# Side-chain substitutions in a nanobody against a DUF4129 domain protein

A helical surface crowded with glutamate and lysine poses a chemical problem for a binder. Charged groups are well solvated, so covering them is costly unless new partners replace the displaced water, and the nonpolar side chains between them offer only scattered places to pack. The target here, a DUF4129 domain-containing protein from a Bdellovibrionales bacterium, presents such a surface to a 122-residue nanobody (VHH).

Target sequence: MSQSTAAVEKFEYYVKHLHEVEYGDFKRKLSLYILRLEQAYGNNSPQVKKLIKDMREKAIYSPTGNIEMTRAEILEMAKKI

Starting nanobody sequence: QVQLQESGGGSVQAGGSLKLSCAASGRTSGISVMGWFRQAPGQDREFVATITSGGSAYYADSVKGRFTISRDNAKNTGYLQMNSLKPEDTAVYYCAAPVRRGGSYYNSVEYWGQGTQVTVSS

Co-folded model of the target and the binder:
Amino acid sequence: MSQSTAAVEKFEYYVKHLHEVEYGDFKRKLSLYILRLEQAYGNNSPQVKKLIKDMREKAIYSPTGNIEMTRAEILEMAKKI
Amino acid sequence: QVQLQESGGGSVQAGGSLKLSCAASGRTSGISVMGWFRQAPGQDREFVATITSGGSAYYADSVKGRFTISRDNAKNTGYLQMNSLKPEDTAVYYCAAPVRRGGSYYNSVEYWGQGTQVTVSS
């Protein structure tokens, strides 16, 4: 199994198209997509493992439940993979 | 520990333009995203635009093609260029930024400015 930019591109597409209006629903789907990204990426570097961990933490924690700020931060982190 | 200060609001006739600024001061390292939101009387606060530190911009459908978000990372300042303004753009505009405390997003704090009034008359 090779690591693939296709997995990251698919993740970015899904995150860009999350249309939930309540943060709880957004968080649930975002968390699922982060899990799928982690699984598809397989054996990854310590830097990638940390980025994925940071994504999970950001998805779980948002002081105001601001969907668009969270989306933008998650997409920025994904670009660093 | 971070202060956001909006400026550039005012009154303009429909079809006009305004440029808003959001100056960040204090412990500004760790600002990955700057955003603009607006709230009209009797309405919920509405997303307008966000920009990442890498320059990727995202817009609400209602403002695409008319508004442009930008940032100057060296000045820790974000901007919102608003063109072709309409009466429905009348609102208080807020800038916001999440700021990471330490090495984990678990500890992030979201800071907001006090808002700047934009009034578009028909």

All structures and effects on binding are a prediction model's estimates, and none is measured. Residues are numbered sequentially along each chain, without an antibody numbering scheme. Each variant is made from, and compared with, the best design so far, called the reference. All substitutions are in the binder.

## CDR3 positions 105 and 110

Y105N replaces a tyrosine that lies against target Asp54, Lys58, Glu73 and Met77. The substitution leaves the predicted interaction essentially unchanged and is not kept. Asn105 hydrogen-bonds to target Asp54, while binder Tyr106 gains packing and a backbone hydrogen bond with target Lys58. These gains may offset the loss of the ring.

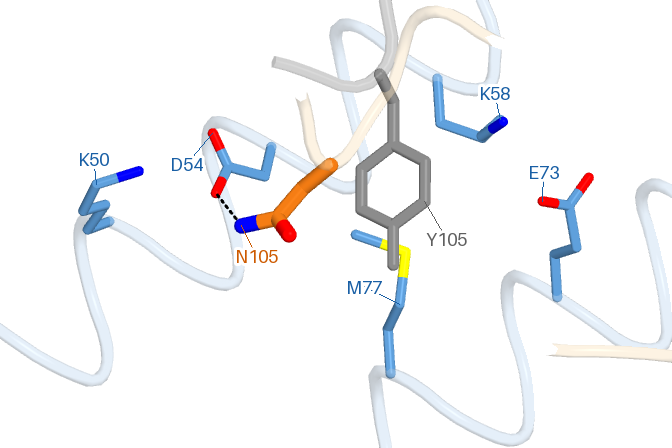
Y105N near target Asp54, Lys58, Glu73 and Met77, with the old side chain gray, the new one orange and target residues blue. Throughout, dashed lines are the polar contacts of just the one model drawn; the text follows the consensus of the predictions, so the two can differ.

E110S shortens a glutamate that touches and hydrogen-bonds to target Thr64. If this substitution is made, binding is likely to be poorer, so Glu110 stays. The variant cannot be placed reliably on the target, and it is only an inference that serine is too short to maintain the contact.

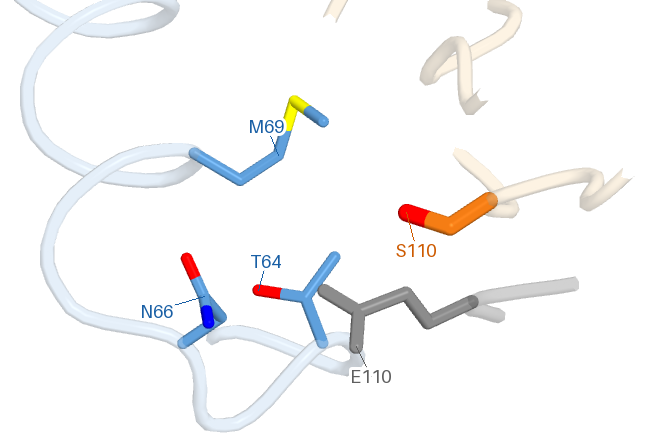
E110S with target Thr64, Asn66 and Met69.

E110Y exchanges the same glutamate, the partner of target Thr64, for an aromatic residue. In a word, the predicted effect is neutral, and the reference stands. Tyr110 rests against target Pro63, Thr64, Met69 and Glu73 and hydrogen-bonds to the last. Elsewhere, binder Val33 and Pro98 lose target Met69, while binder Ser32 and Tyr105 gain packing. A long side chain with a polar tip seems able to trade one set of contacts for another.

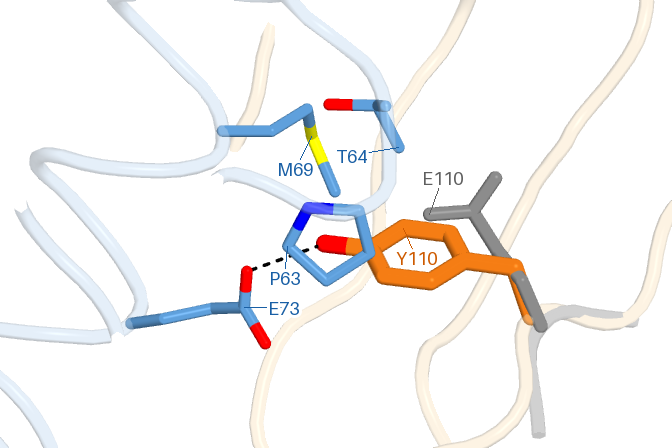
E110Y with target Pro63, Thr64, Met69 and Glu73, the old binder superposed on the new pose.

## The flanks of CDR2

Y58R replaces a tyrosine in contact with target Leu75. The substitution strengthens the predicted interaction, and this variant becomes the reference. Arg58 forms a salt bridge with target Glu68 and a hydrogen bond to the backbone of target Lys16. It also lies against target Arg71, where the new polar contacts presumably outweigh the repulsion between like charges.

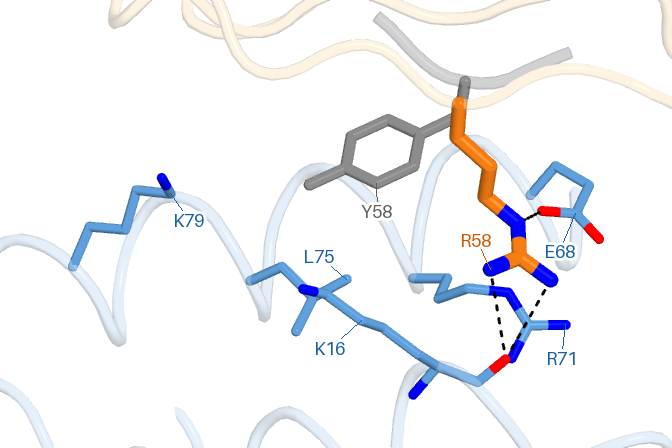
Y58R with target Lys16, Glu68, Arg71 and Leu75.

T50K puts a long cation in place of a threonine that sits against target Ala72. With this change, binding is likely to be far poorer, and Thr50 is retained. No dependable model of the complex emerges. Lysine probably lacks room so close to the helix, despite the acidic residues nearby.

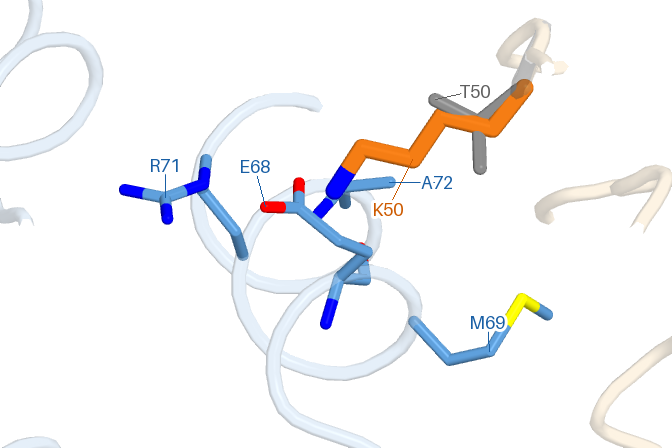
T50K superposed on the earlier pose, with target Glu68, Met69, Arg71 and Ala72.

## CDR3 positions 106 and 110

Y106S removes a ring that, in the reference, leans on target Glu57 and Lys58. The prediction is, in short, better, and Y106S is carried forward with Y58R. Ser106 touches target Tyr61. Binder Ser32 and Gly54 gain hydrogen bonds to target Glu73 and Glu76, respectively, although binder Ser53 loses its bond to the latter. The smaller residue may let the loops settle more favorably as a group.

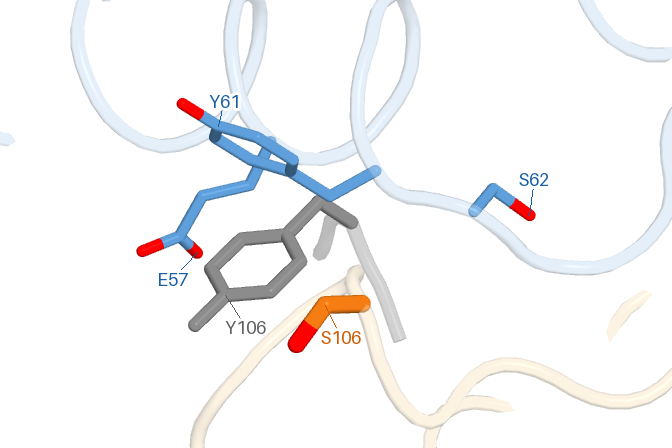
Y106S with target Glu57, Tyr61 and Ser62, the old binder superposed on the new pose.

S106Q lengthens the serine that now meets target Tyr61. This weakens the modelled interaction, so serine stays. Gln106 still contacts that tyrosine, but binder Ala96 loses target Met69 and binder Tyr105 loses target Glu73. The added bulk appears to disturb neighboring contacts without finding a new partner of its own.

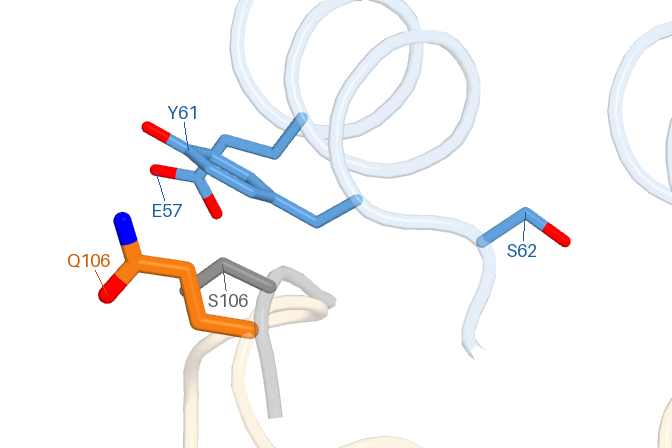
S106Q with target Glu57, Tyr61 and Ser62.

E110L replaces a glutamate that here contacts target Thr64 and Met69 and hydrogen-bonds to the backbone of target Asn66. If leucine is introduced, binding is expected to be much poorer, and the variant is dropped. Leu110 keeps both packing contacts but cannot make the hydrogen bond, and contacts in CDR1 and CDR2 shift. Taken with the serine and tyrosine variants, this suggests that the position needs both reach and a polar end.

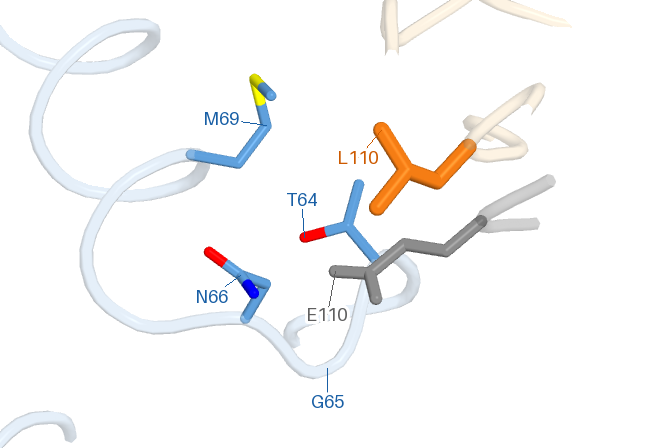
E110L with target Thr64, Gly65, Asn66 and Met69.

## CDR1 and CDR2 along the acidic helix

S32K places a positive charge where a CDR1 serine touches and hydrogen-bonds to target Glu73. Put briefly, the computed result is far worse, and Ser32 remains. The variant has no trustworthy binding geometry. Although the charges are complementary, lysine may be too long for a gap that a hydroxyl already spans.

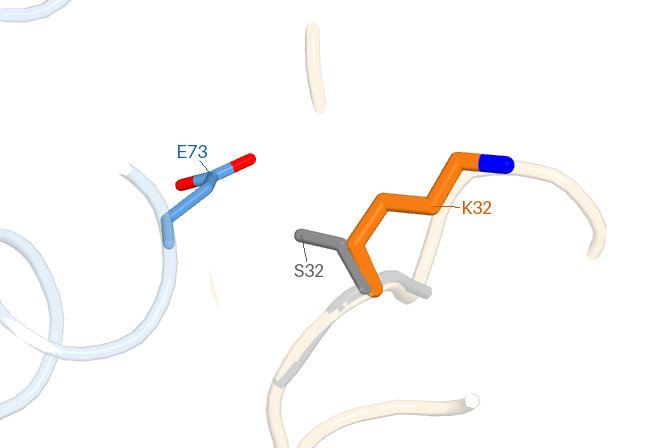
S32K superposed on the earlier pose, with target Glu73.

V33K alters the adjacent valine, which nestles among target Met69, Ala72 and Glu73. The substitution greatly weakens the predicted interaction and is not adopted. Again the placement on the target is uncertain. A plausible cost is the forcing of a long, charged group into a close and partly nonpolar contact.

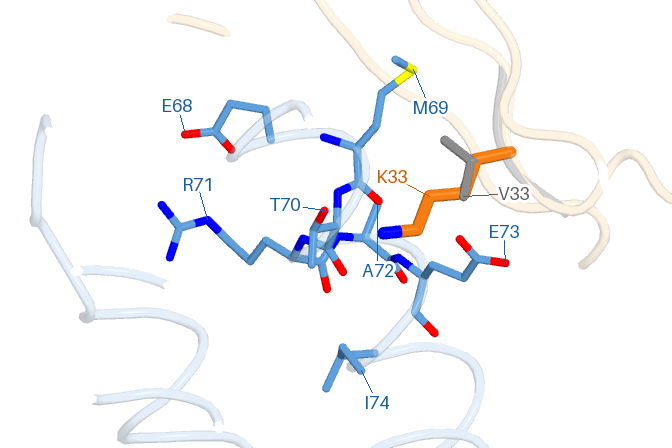
V33K superposed on the earlier pose, with target Met69, Ala72, Glu73 and their neighbors.

S56G removes a CDR2 side chain that hydrogen-bonds to target Lys79 in the reference. Without it, binding is likely to be poorer, so Ser56 is kept. Gly56 makes no consistent target contact, and the hydrogen bonds from binder Ser32 and Gly54 disappear while that from Ser53 returns. Both the missing hydroxyl and a more flexible loop could contribute.

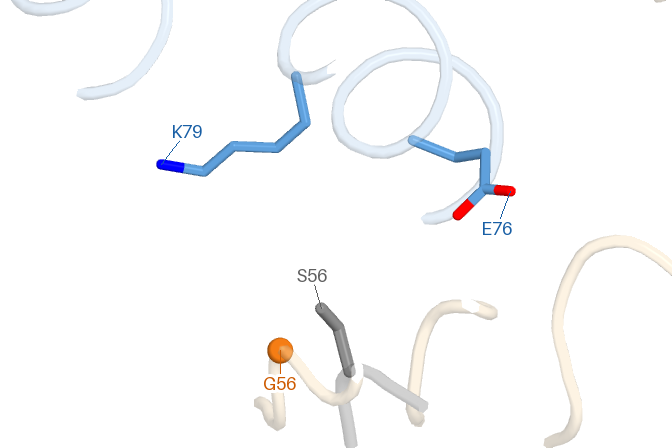
S56G with target Glu76 and Lys79.

T52S deletes one methyl group from a CDR2 threonine that fits against target Ala72 and Glu76 and hydrogen-bonds to the glutamate. In sum, the prediction is much worse, and the reference is unchanged. No reliable complex is available to explain so large an effect. Since serine retains the hydroxyl, the methyl may supply packing or hold that hydroxyl in position.

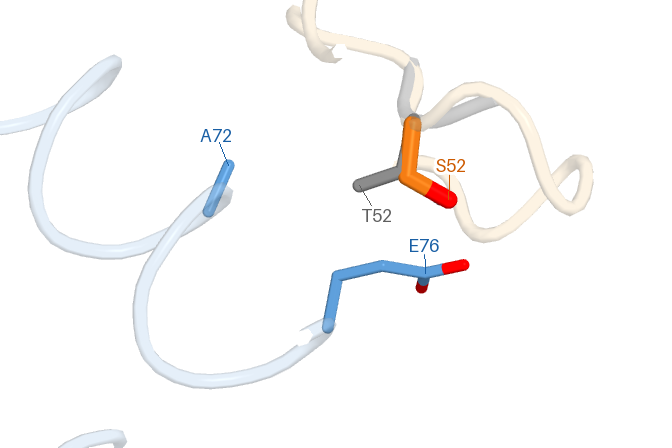
T52S superposed on the earlier pose, with target Ala72 and Glu76.

## CDR3 positions 106 and 98

S106G strips away the side chain that touches target Tyr61. The predicted interaction is left about as it was, and Ser106 stays. Gly106 only grazes target Glu57, Tyr61, Ser62 and Pro63. Because glycine and serine fare alike, and tyrosine and glutamine less well, small size appears to matter more here than any particular contact.

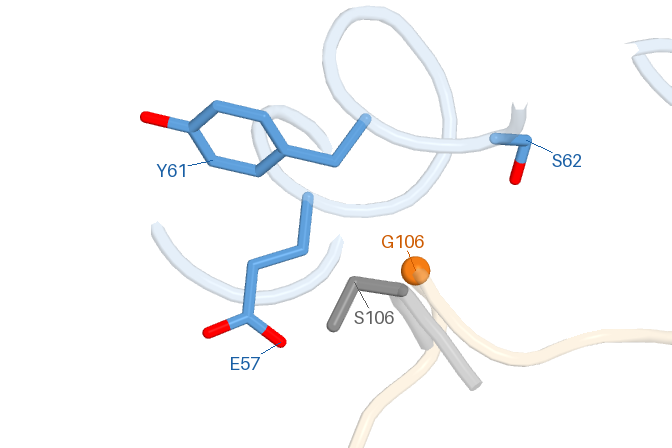
S106G with target Glu57, Tyr61 and Ser62.

P98N replaces a proline near the base of CDR3 that makes only glancing contact with target Lys58, Met69 and Glu73. If asparagine takes its place, binding is likely to be better, and Y58R+Y106S+P98N becomes the reference. Asn98 packs against target Met69 and Glu73 and hydrogen-bonds to the latter. Binder Ser106 also gains a hydrogen bond to target Glu57 as binder Ser104 and Tyr105 lose theirs. The amide probably helps by giving the carboxylate a donor that proline lacks.

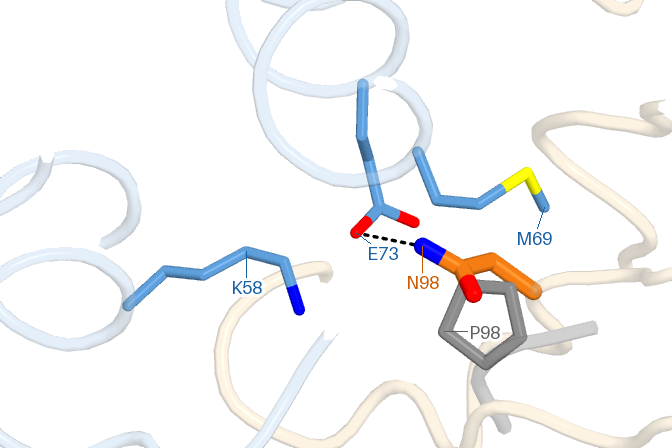
P98N with target Lys58, Met69 and Glu73.

## Around target Ala72, Glu73 and Glu76

T50H introduces an imidazole at the CDR2 threonine, which now contacts target Glu68 and Ala72. The substitution markedly weakens the computed interaction and is set aside. His50 keeps both contacts and adds a hydrogen bond to the backbone of target Glu68, so the contacts do not explain the result. Crowding would be consistent with both this variant and T50K.

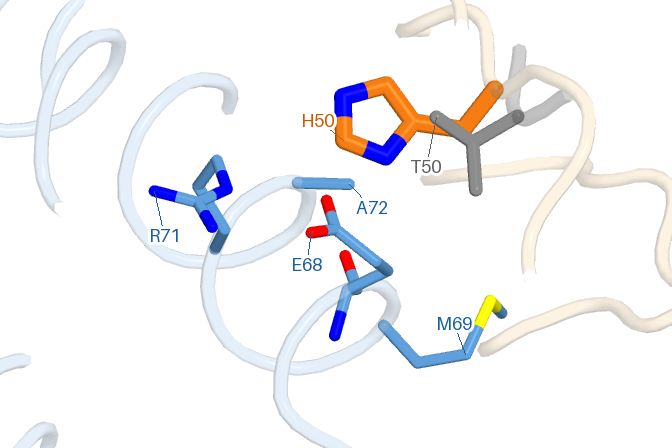
T50H with target Glu68, Met69, Arg71 and Ala72.

S108H enlarges a CDR3 serine that hydrogen-bonds to both target Lys58 and Glu73. With histidine here, binding is expected to be poorer, and Ser108 is retained. His108 touches and bonds to target Glu73 but loses the lysine, while binder Ser32 and Tyr105 stop packing against that glutamate. A small hydroxyl may bridge the two charges without displacing its neighbors, as the ring seems to do.

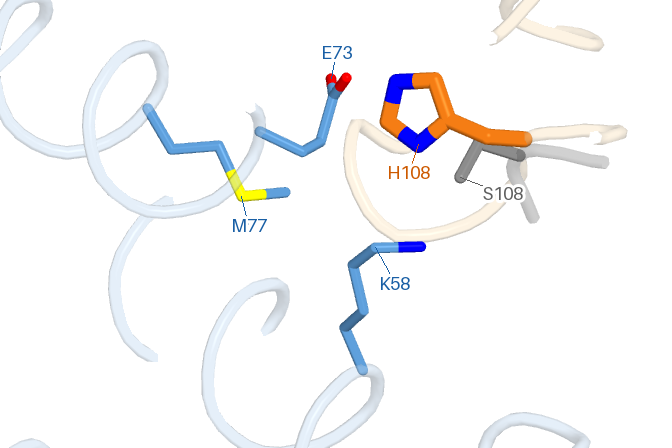
S108H with target Lys58, Glu73 and Met77.

S53R substitutes arginine for a CDR2 serine hydrogen-bonded to target Glu76. The one-word summary of the prediction is worse, so the reference stands. Arg53 forms no salt bridge or other persistent target contact, and binder Ser108 loses its bond to target Glu73. The long side chain probably overshoots the nearby carboxylate.

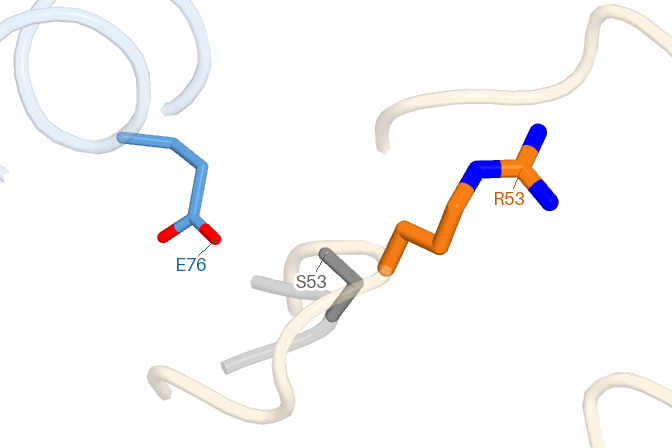
S53R with target Glu76.

V33S makes the CDR1 valine, seated against target Met69, Ala72 and Glu73, smaller and polar. This weakens the predicted interaction, and Val33 stays. The nanobody adopts a different pose, in which Ser33 merely brushes target Lys58, Met69 and Glu73. Together with V33K, the result suggests that a compact nonpolar group here helps to locate the binder on the helix.

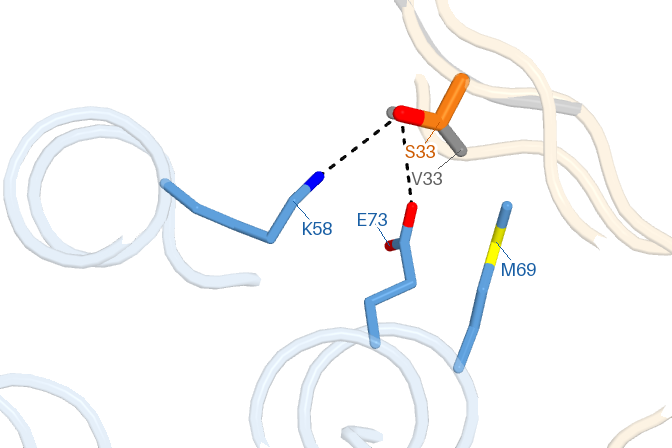
V33S with target Lys58, Met69 and Glu73, the old binder superposed on the new pose.

S53N offers an amide in place of the hydroxyl that bonds to target Glu76. If this substitution is made, predicted binding is probably poorer, although the difference is uncertain, and Ser53 is kept. Asn53 makes only marginal contact with the glutamate. As with arginine, a donor on a longer side chain may not reproduce the geometry of serine.

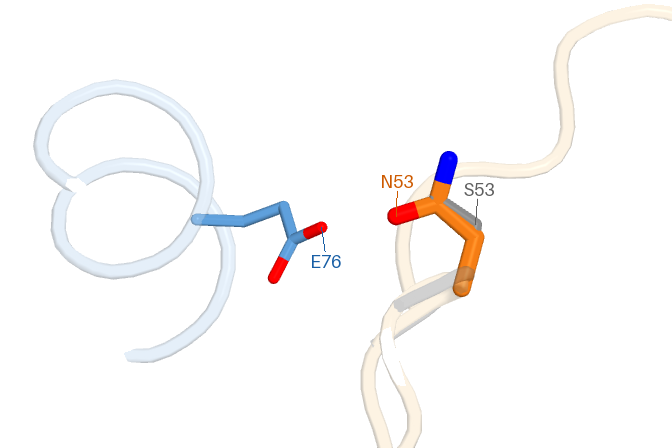
S53N with target Glu76.

## The interface as a whole

The best design is Y58R+Y106S+P98N. It is predicted to bind far better than the starting nanobody, and its interface is modelled with confidence.

Final nanobody sequence: QVQLQESGGGSVQAGGSLKLSCAASGRTSGISVMGWFRQAPGQDREFVATITSGGSARYADSVKGRFTISRDNAKNTGYLQMNSLKPEDTAVYYCAANVRRGGSYSNSVEYWGQGTQVTVSS

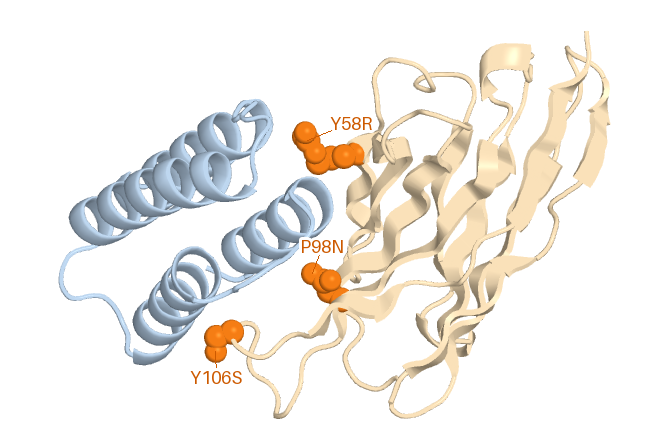
The final complex, with the target pale blue, the binder pale orange and the side chains of Y58R+Y106S+P98N as orange spheres.

The predictions favor a binder that meets this target's acidic helix with short, neutral hydrogen-bond donors. Binder Ser32, Asn98 and Ser108 surround target Glu73, while binder Thr52, Ser53 and the backbone of Gly54 engage target Glu76. The compact, branched binder residues Val33, Thr50 and Thr52 cover target Ala72. Framework Phe37, Phe47 and Trp112 add packing around target Asn66, Glu68 and Met69, although no variant tests them.

Toward the edges, the predictions favor a small residue at binder position 106, serine over glycine at 56, and a long side chain with a polar end at 110. Position 105 accepts either tyrosine or asparagine. Arginine is preferred to tyrosine at 58, but the final model retains only its contact with target Arg71, so the salt bridge is an uncertain explanation.

The changes to avoid are lysine or arginine at binder positions 32, 33, 50 and 53, added bulk at 50, 106 and 108, serine at 33 or 52, and a short or purely nonpolar residue at 110. Where the binder lies close to the helix, fit and hydrogen-bond geometry appear to count for more in predicted binding than opposite charge.